# Shaping an antibody interface against VapI

The starting design was an antibody Fv, with heavy (HC) and light (LC) chains, modelled against the plasmid maintenance system antidote protein VapI from Microlunatus. All structures and binding outcomes here were predicted computationally, not measured.

Target: MKEITLPKPTAADYLAEEIQARGWGVAGFAARSGIALELLKDILSGASSINLQTARRLAVATGTTIWTWLRVGDEDFAFA

Starting design: VH: QVQLVQSGAEVKKPGSSVKVSCKASGGTFNEVALSWVRQAPGQGLEWMGGIIVIFGKTNYAQKFQGRVTITADESTSTAYMELSSLRSEDTAVYYCARHGDYHPALEFWGQGTLVTVSS VL: DIVMTQSPDSLAVSLGERATINCKSSQSLLSSEEGEMLLAWYQQKPGQPPKLLIYWASTRASGVPDRFSGSGSGTDFTLTISSLQAEDVAVYYCQQTGRKPLTFGQGTKVEIK

A model of the two together, with the target as the first chain:
């Protein structure tokens, strides 16, 4: 039997779902979260990762935690 | 409020394994990060590894890589740490701890679980 | 690994006096883009788990008395207890919170003189 690996949601996928659920559009979400619109677009496209400060802003804006958003590699923040 | 309750003390023989549980209450379990930290008698604190629950993302200190497995069960709000191939130097109190929601420090701690490994 | 070195190993301070604990990291704890210091302080009393006192080098955790303060930057950090109380007798640990493996200082035991 072959092992099936289910895809994990990317930070971009989760962010897109949160923006859609709130109905503010990307620009409205940028304004409310305090994240620069161009950075938000880069995150959504996969062109930029989420750093600790952006994760904090997302956590505050969405009522989640920084751990929901941090998707750093093996040599970055401890287990994010 | 947030509370972490760990399983009871264990006495183990060298070469065996131990699995310690950490049941969380208060807050949203799937959005947290948890770490395991141990303290040998009279010694300082040593980070073993952690998990970001929602994604099952684990990281281990290289010292424990291959011997430690950290898991979480969202349905019971319980995290587990399993340490295999036990040696006498693994005798310690094992803590689970929850990272802050908005900062990376260890904000809430379990009561600790004494694991004694005697030959 | 980032080595965290505390000084002194033990400290005796008269009740009501200032206690000062130093922590030095082997690498800068400044986050690369945001200027935050990834440094925490914990208090541990005998038979108890550690308790978070300070995070980001200078931010007090909820419920921590204002006699506890943290300062420092880069590689050099200080925990100050401005007026030592009897209940402050404990071992204090610094910790870097940024890089795997997360590492603690060796601890500083604070006692009443």
């Amino acid at each position: 039997m072959k092992e099936i690996t289910l895809p994990k949601p990317t930070a971009a996928d989760y962010l897109a779902e949160e923006i859609q659920a709130r109905g503010w559009g990307v620009a409205g979400f940028a304004a409310r979260s305090g994240i620069a619109l161009e950075l938000l677009k880069d995150i959504l496209s996969g062109a930029s990762s989420i750093n600790l400060q952006t994760a904090r802003r997302l956590a505050v804006a969405t009522g989640t935690t920084i751990w929901t958003w941090l998707r750093v590699g093996d040599e970055d923040f401890a287990f994010a | 409020q947030v509370q972490l309750v760990q399983s009871g003390a264990e006495v183990k023989k060298p070469g065996s394994s131990v699995k310690v549980s950490c049941k969380a209450s208060g807050g949203t379990f799937n959005e947290v990060a948890l770490s395991w930290v141990r303290q040998a008698p009279g010694q300082g604190l040593e980070w073993m590894g952690g998990i970001i629950v929602i994604f099952g993302k684990t990281n281990y200190a290289q010292k424990f890589q291959g011997r430690v497995t950290i898991t979480a069960d969202e349905s019971t709000s319980t995290a587990y740490m399993e340490l295999s191939s036990l040696r006498s130097e693994d005798t310690a109190v094992y803590y689970c701890a929850r990272h802050g929601d908005y900062h990376p420090a260890l904000e809430f701690w379990g009561q600790g679980t004494l694991v004694t490994v005697s030959s | 690994d980032i080595v965290m070195t505390q000084s002194p190993d033990s400290l005796a301070v008269s009740l009501g006096e200032r206690a000062t604990i130093n922590c030095k990291s082997s690498q800068s704890l400044l986050s690369s883009e945001e200027g935050e210091m990834l440094l925490a302080w914990y208090q541990q009393k005998p038979g108890q788990p550690p308790k978070l006192l300070i995070y980001w080098a200078s931010t007090r955790a909820s419920g921590v008395p204002d006699r506890f303060s943290g300062s420092g930057s880069g590689t050099d950090f200080t925990l100050t207890i401005s007026s030592l109380q009897a209940e402050d007798v404990a071992v204090y640990y610094c910790q870097q919170t940024g890089r795997k493996p997360l590492t603690f200082g060796q601890g500083t035991k604070v006692e009443i003189k």

Numbering is sequential along each chain, and residues without an HC or LC label belong to the target.

HC Ala33, Ile52 and His99 gathered around Trp67 and Phe79. The third HC loop hydrogen-bonded through its backbone to Ile66 and Trp67, and laid HC Tyr102 against helical Ala59 and Val60. Acidic residues of the first LC loop faced Asn51, Gln53 and Arg56.

## Around Trp67 and Phe79

With HC Ala33→Phe and LC Lys100→Arg, predicted affinity stayed about level with the starting design, which remained the running best. The phenyl ring kept alanine's contact with Trp67 but not with Phe79. The arginine settled against Ala78 while HC Asn59 left it, so gains and losses may have cancelled.

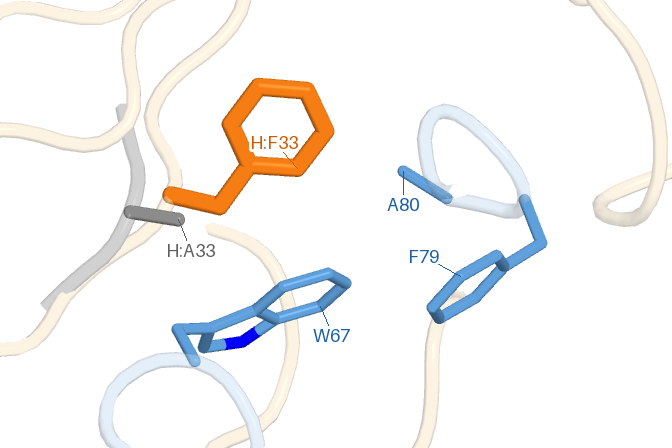
HC Ala33→Phe near Trp67 and Phe79, with the old side chain gray, the new one orange and target residues blue. These views use one predicted model apiece and draw its polar contacts as dashes; a bond that most other predictions lack is treated as absent in the text.

The variant with HC Gly50→Leu, HC Phe55→Arg, HC His99→Val and LC Glu36→Asp was predicted to bind less favorably than the running best. Leucine reached Phe77, but valine lost histidine's contact with Phe79. Arginine bonded to the Thr68 backbone, giving up the ring's packing against Thr68 and Arg71. The shorter aspartate kept the Arg56 salt bridge but released Gln53.

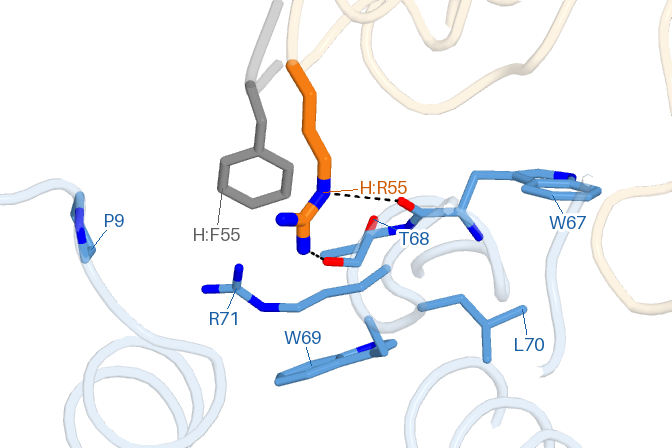
HC Phe55→Arg near Thr68 and Arg71.

The combination of HC Ala33→Glu, HC Ile51→Val and HC Gly100→Ser was classed as reducing predicted affinity. The binder shifted, and HC positions 33, 51 and 52 all lost touch with Phe79, although serine preserved the backbone bond to Trp67. A carboxylate pressed against tryptophan may have been costly to strip of water.

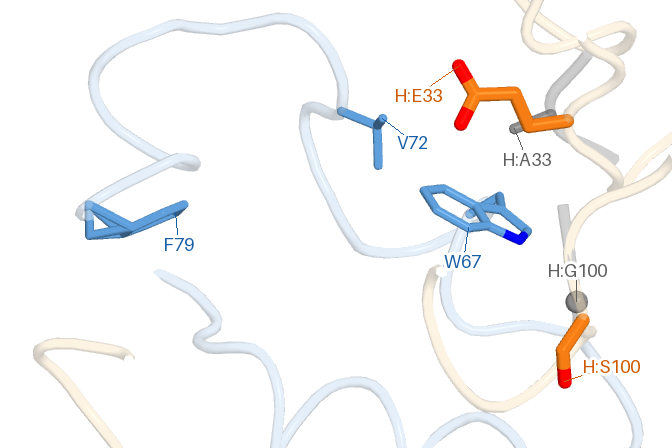
HC Ala33→Glu and HC Gly100→Ser near Trp67 and Phe79.

## The interface rim

Swapped into the running best, HC Gly50→Asp, HC Gly56→Leu, HC His99→Ser and LC Glu33→Leu severely impaired predicted binding. No reliable placement emerged, so only the old contacts offered clues. HC His99 had touched both Trp67 and Phe79, and LC Glu33 had made a hydrogen bond to Asn51 that a leucine side chain cannot form.

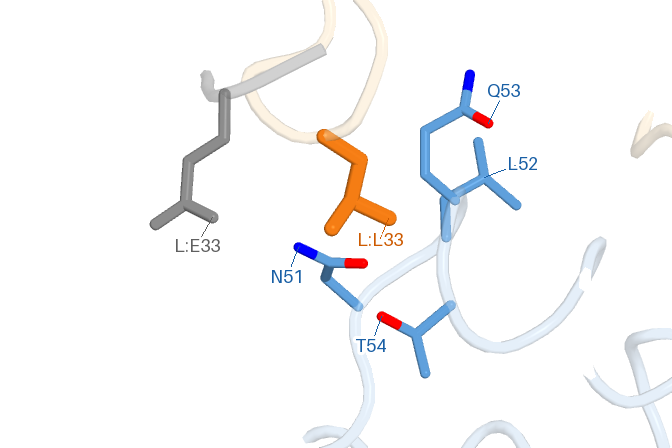
LC Glu33→Leu near Asn51 and Gln53, laid onto the earlier design's pose.

With HC Ser35→Ala, HC Lys57→Tyr, HC Asp101→Glu and LC Gly98→His, the modelled hold was far looser than the running best's. The binder's position was again uncertain. HC Lys57 had rested against Ala80, HC Asp101 against Thr65, and LC Gly98 had skimmed Asp76 to Ala78. Larger side chains might have crowded these sites.

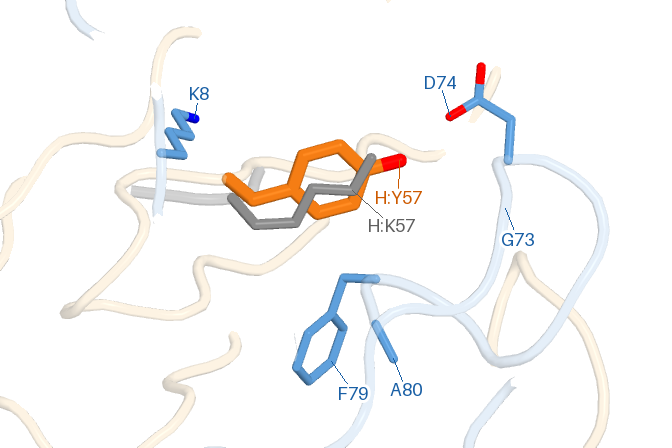
HC Lys57→Tyr near Phe79 and Ala80, laid onto the earlier design's pose.

## Beside Thr68 and Ala59

HC Phe55→Tyr and HC Tyr102→Leu, placed in the running best, shifted predicted binding favorably and were carried forward. Tyrosine lost the backbone bond to Lys8 but kept the ring against Thr68 and Arg71, reached Tyr14 and hydrogen-bonded to the Thr68 backbone. Leucine still covered Ala59 and Val60, suggesting that this small nonpolar patch needed no aromatic ring. Either change could have supplied the gain.

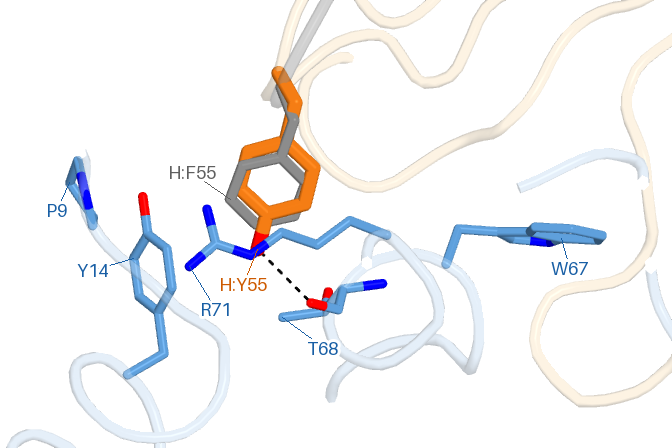
HC Phe55→Tyr among Tyr14, Thr68 and Arg71.

For HC Tyr55→Glu, HC Gly100→Thr, HC Asp101→Gln and HC Pro104→Leu, predicted affinity fell far below the new running best. Glutamate formed a salt bridge with Arg71 but abandoned Tyr14 and Thr68, and threonine lost the backbone bond to Trp67. Glutamine and leucine broadened their contacts, yet the shifted binder also lost the HC Glu31 bond to Thr65. The new ion pair apparently could not offset these losses.

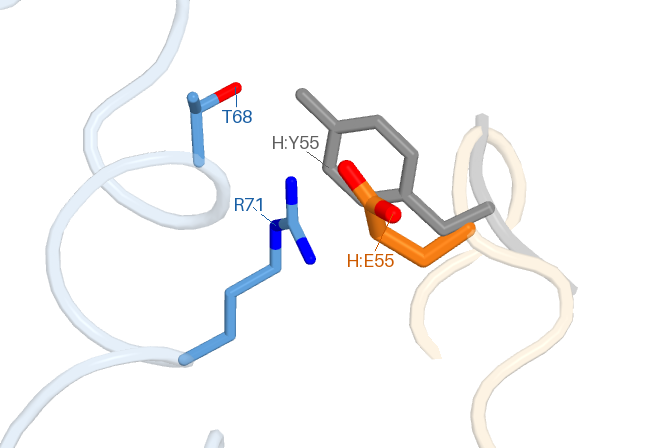
HC Tyr55→Glu near Thr68 and Arg71, with the old binder laid onto the new pose.

## The first loop of each chain

The variant with HC Glu31→Arg, LC Glu33→Asp and LC Glu34→Ser was predicted to bind more favorably and became the running best. Arginine kept the same contacts with Thr64 and Thr65. Aspartate lay against Asn51, which glutamate had by then only grazed, and bonded to the Leu52 backbone. Serine stayed beside Gln53 without the former hydrogen bond. A closer LC fit or the reduced negative charge may have helped.

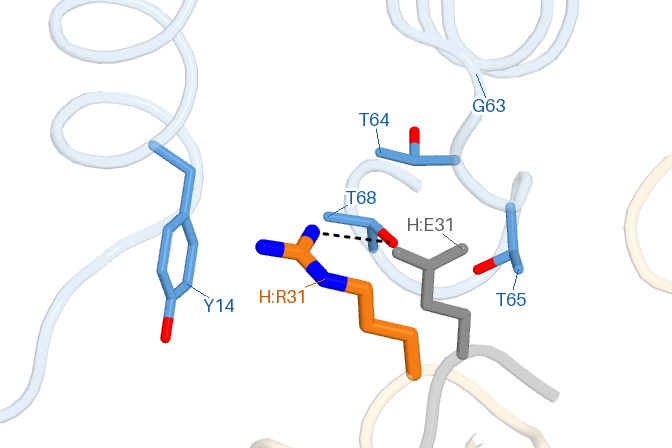
HC Glu31→Arg near Thr64, Thr65 and Thr68.

HC Leu34→Tyr, HC Asn59→Met and LC Ser32→Trp were together classed as lowering predicted affinity. Tryptophan, at a previously unengaged position, lay against Phe79 and Ala80 and gained hydrogen bonds to the backbone there. Methionine reached Asp76 and Phe77, while tyrosine stayed clear of the target. These added contacts did not explain the decline.

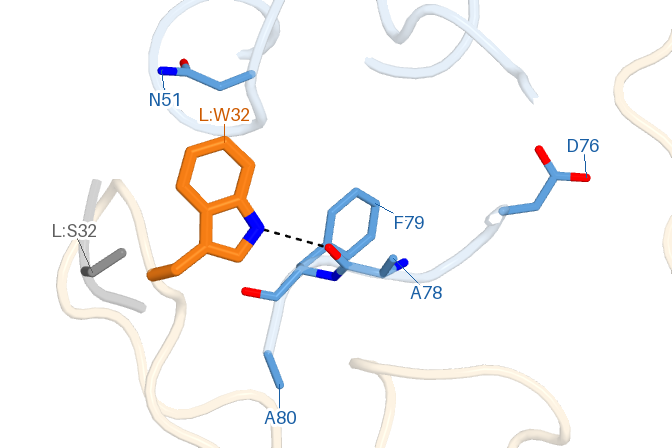
LC Ser32→Trp near Ala78, Phe79 and Ala80.

## The second and third HC loops

Introducing HC Tyr55→Glu, HC Gly100→Arg, LC Ser31→Leu and LC Glu36→Arg sharply weakened predicted binding and left no dependable model of the complex. The tyrosine that had met Tyr14 and Thr68 was gone, and bulk had been added at the backbone bond to Trp67. The charge reversal at LC position 36 could also have turned attraction to Arg56 into repulsion.

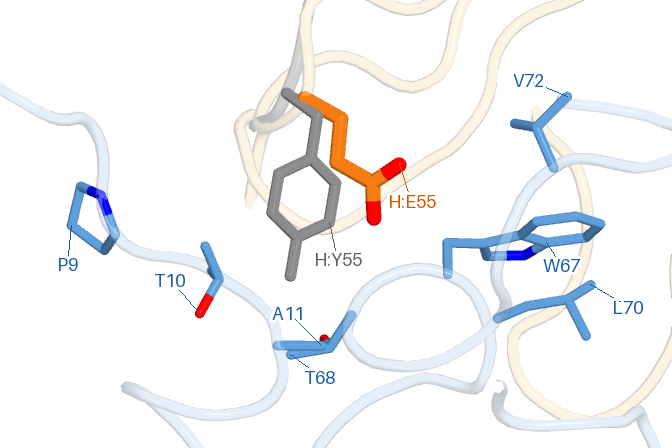
HC Tyr55→Glu near Trp67 and Thr68, laid onto the earlier design's pose.

With HC Ala33→Val, HC Tyr55→Ile, HC Gly100→Phe and LC Lys100→Val, the computed hold was much looser than the running best's, and the docking was unresolved. HC Ala33 and Gly100 had both adjoined Trp67, so enlarging them together may have obstructed it. Isoleucine also lacked tyrosine's hydrogen-bonding group.

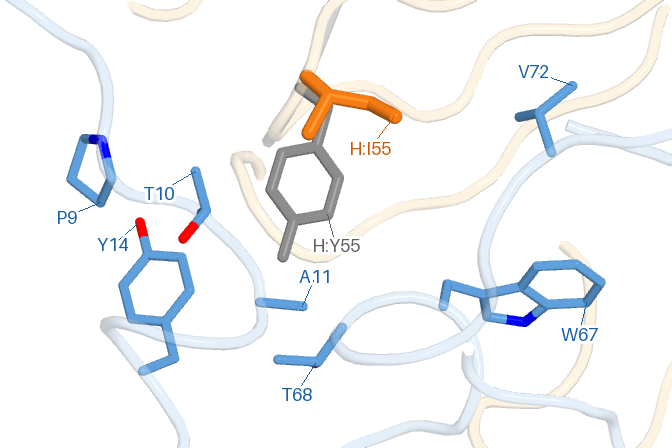
HC Tyr55→Ile near Tyr14 and Thr68, laid onto the earlier design's pose.

HC Ile54→Tyr, HC Leu102→Arg, LC Ser32→Asp and LC Asp33→Glu shifted predicted binding strongly for the worse. Tyrosine engaged Lys8 and Pro9 instead of Tyr14. Arginine bonded to the Ala59 and Thr64 backbones but left Val60, and glutamate lost the Leu52 backbone bond. Trading nonpolar contact for polar bonds may have been a poor exchange.

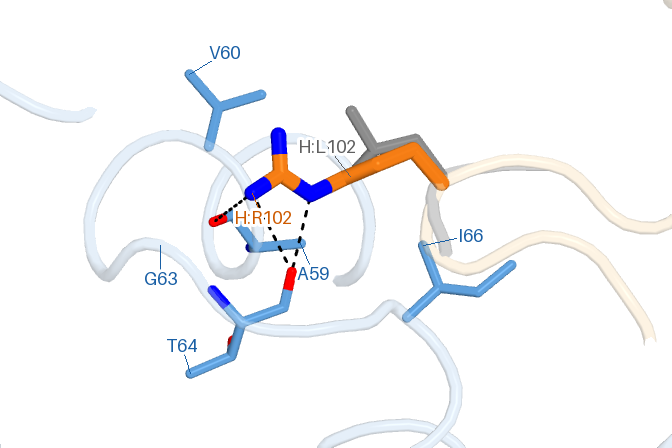
HC Leu102→Arg near Ala59, Val60 and Thr64.

## Leu52 and the aromatic surface

With HC Tyr55→Arg, HC Pro104→Val, LC Ser31→Tyr and LC Glu36→Asp, predicted affinity improved, and this variant became the running best. The binder shifted, with valine touching Leu52 and Phe79 as well as proline's partner, Trp67. Tyrosine covered Leu52 and Phe77, where serine had only brushed Leu52.

Meanwhile, aspartate lost the Arg56 salt bridge, and arginine sat against the like-charged Arg71. Both changes had appeared in an earlier variant predicted to bind less well, so the wider hydrophobic contact was a plausible, though unisolated, source of the gain.

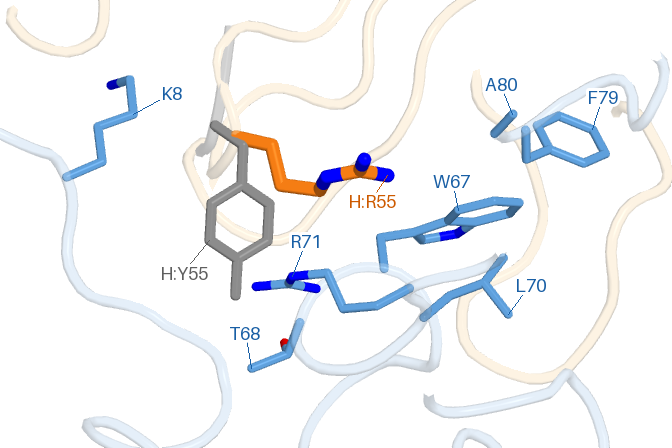
HC Tyr55→Arg near Thr68 and Arg71.

In simulations, HC Arg31→Thr, HC Ala33→Asn, HC Leu102→Phe and LC Lys100→Asp gave far less favorable predicted binding. In the shifted complex, threonine lacked the hydrogen bond arginine had by then formed with Thr68, and asparagine put a polar group against Trp67. Phenylalanine covered Ala59 and Val60 but lost a backbone bond to Arg56. Aspartate forfeited a backbone bond to Asp76 and probably repelled that residue.

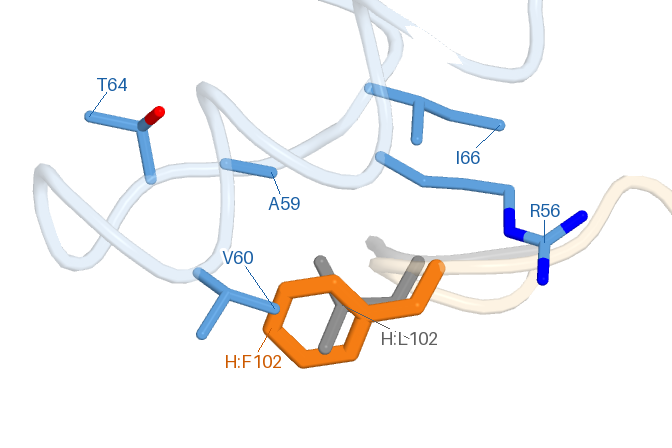
HC Leu102→Phe near Arg56, Ala59 and Val60.

The set HC Val32→Pro, HC Ile54→Val, HC Gly56→Lys and LC Lys100→Asn was classed as greatly reducing predicted affinity. The shorter valine fell away from Tyr14 and Thr68, asparagine exchanged the Asp76 backbone bond for contact with Ala78, and HC Arg31 released Thr68. Proline and lysine made little or no target contact but might have strained their loops.

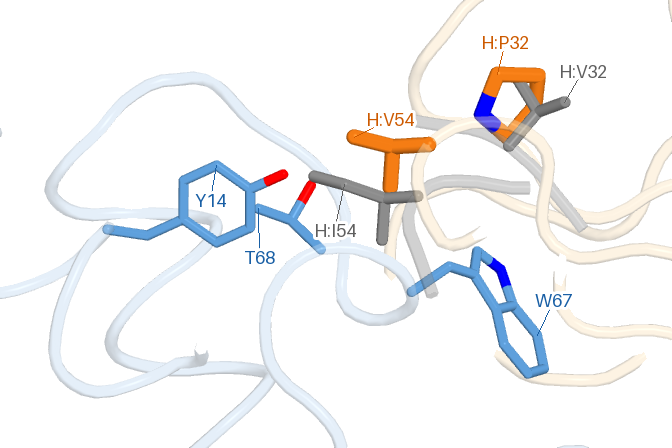
HC Ile54→Val and HC Val32→Pro near Tyr14, Trp67 and Thr68.

## What the target favors

The overall best design carried HC Arg31, Arg55, Leu102 and Val104 with LC Tyr31, Asp33, Ser34 and Asp36. It was predicted to bind far better than the start, with a confidently modelled interface.

Final design: VH: QVQLVQSGAEVKKPGSSVKVSCKASGGTFNRVALSWVRQAPGQGLEWMGGIIVIRGKTNYAQKFQGRVTITADESTSTAYMELSSLRSEDTAVYYCARHGDLHVALEFWGQGTLVTVSS VL: DIVMTQSPDSLAVSLGERATINCKSSQSLLYSDSGDMLLAWYQQKPGQPPKLLIYWASTRASGVPDRFSGSGSGTDFTLTISSLQAEDVAVYYCQQTGRKPLTFGQGTKVEIK

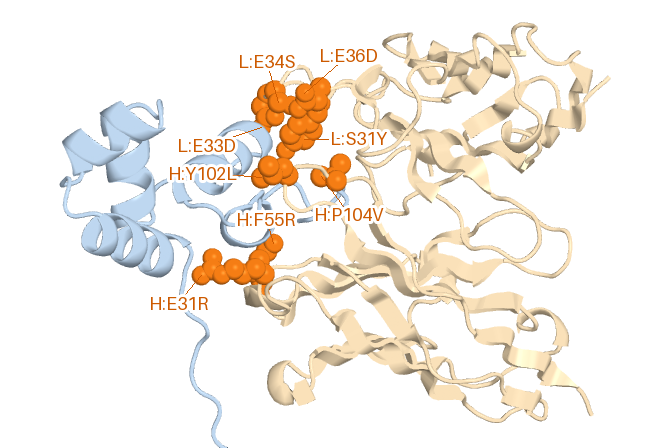
The final complex, with the target pale blue, the binder pale orange and side chains differing from the start as orange spheres.

Because changes came in groups, preferences at single positions remain inferences. The predictions favored a largely nonpolar cradle for Leu52, Trp67, Phe77 and Phe79, built from HC Ala33, Ile52, His99 and Val104 and LC Tyr31. They also favored aliphatic side chains at HC 54, against Tyr14 and Thr68, and at HC 102, against Ala59 and Val60.

Backbone hydrogen bonds anchored this core, running from HC Arg31, Asp101 and Gly100 to Thr65, Ile66 and Trp67, and from the third LC loop to Asp76 and Ala78. At the rim, tyrosine or arginine suited HC 55, and a short polar side chain suited LC 33 beside Asn51.

The predictions argued against replacing HC Gly100 or His99, putting polar groups at HC 33, and placing acids at HC 55 or LC 100. An extra salt bridge or a longer reach along the target's tail did not by itself assure stronger predicted binding.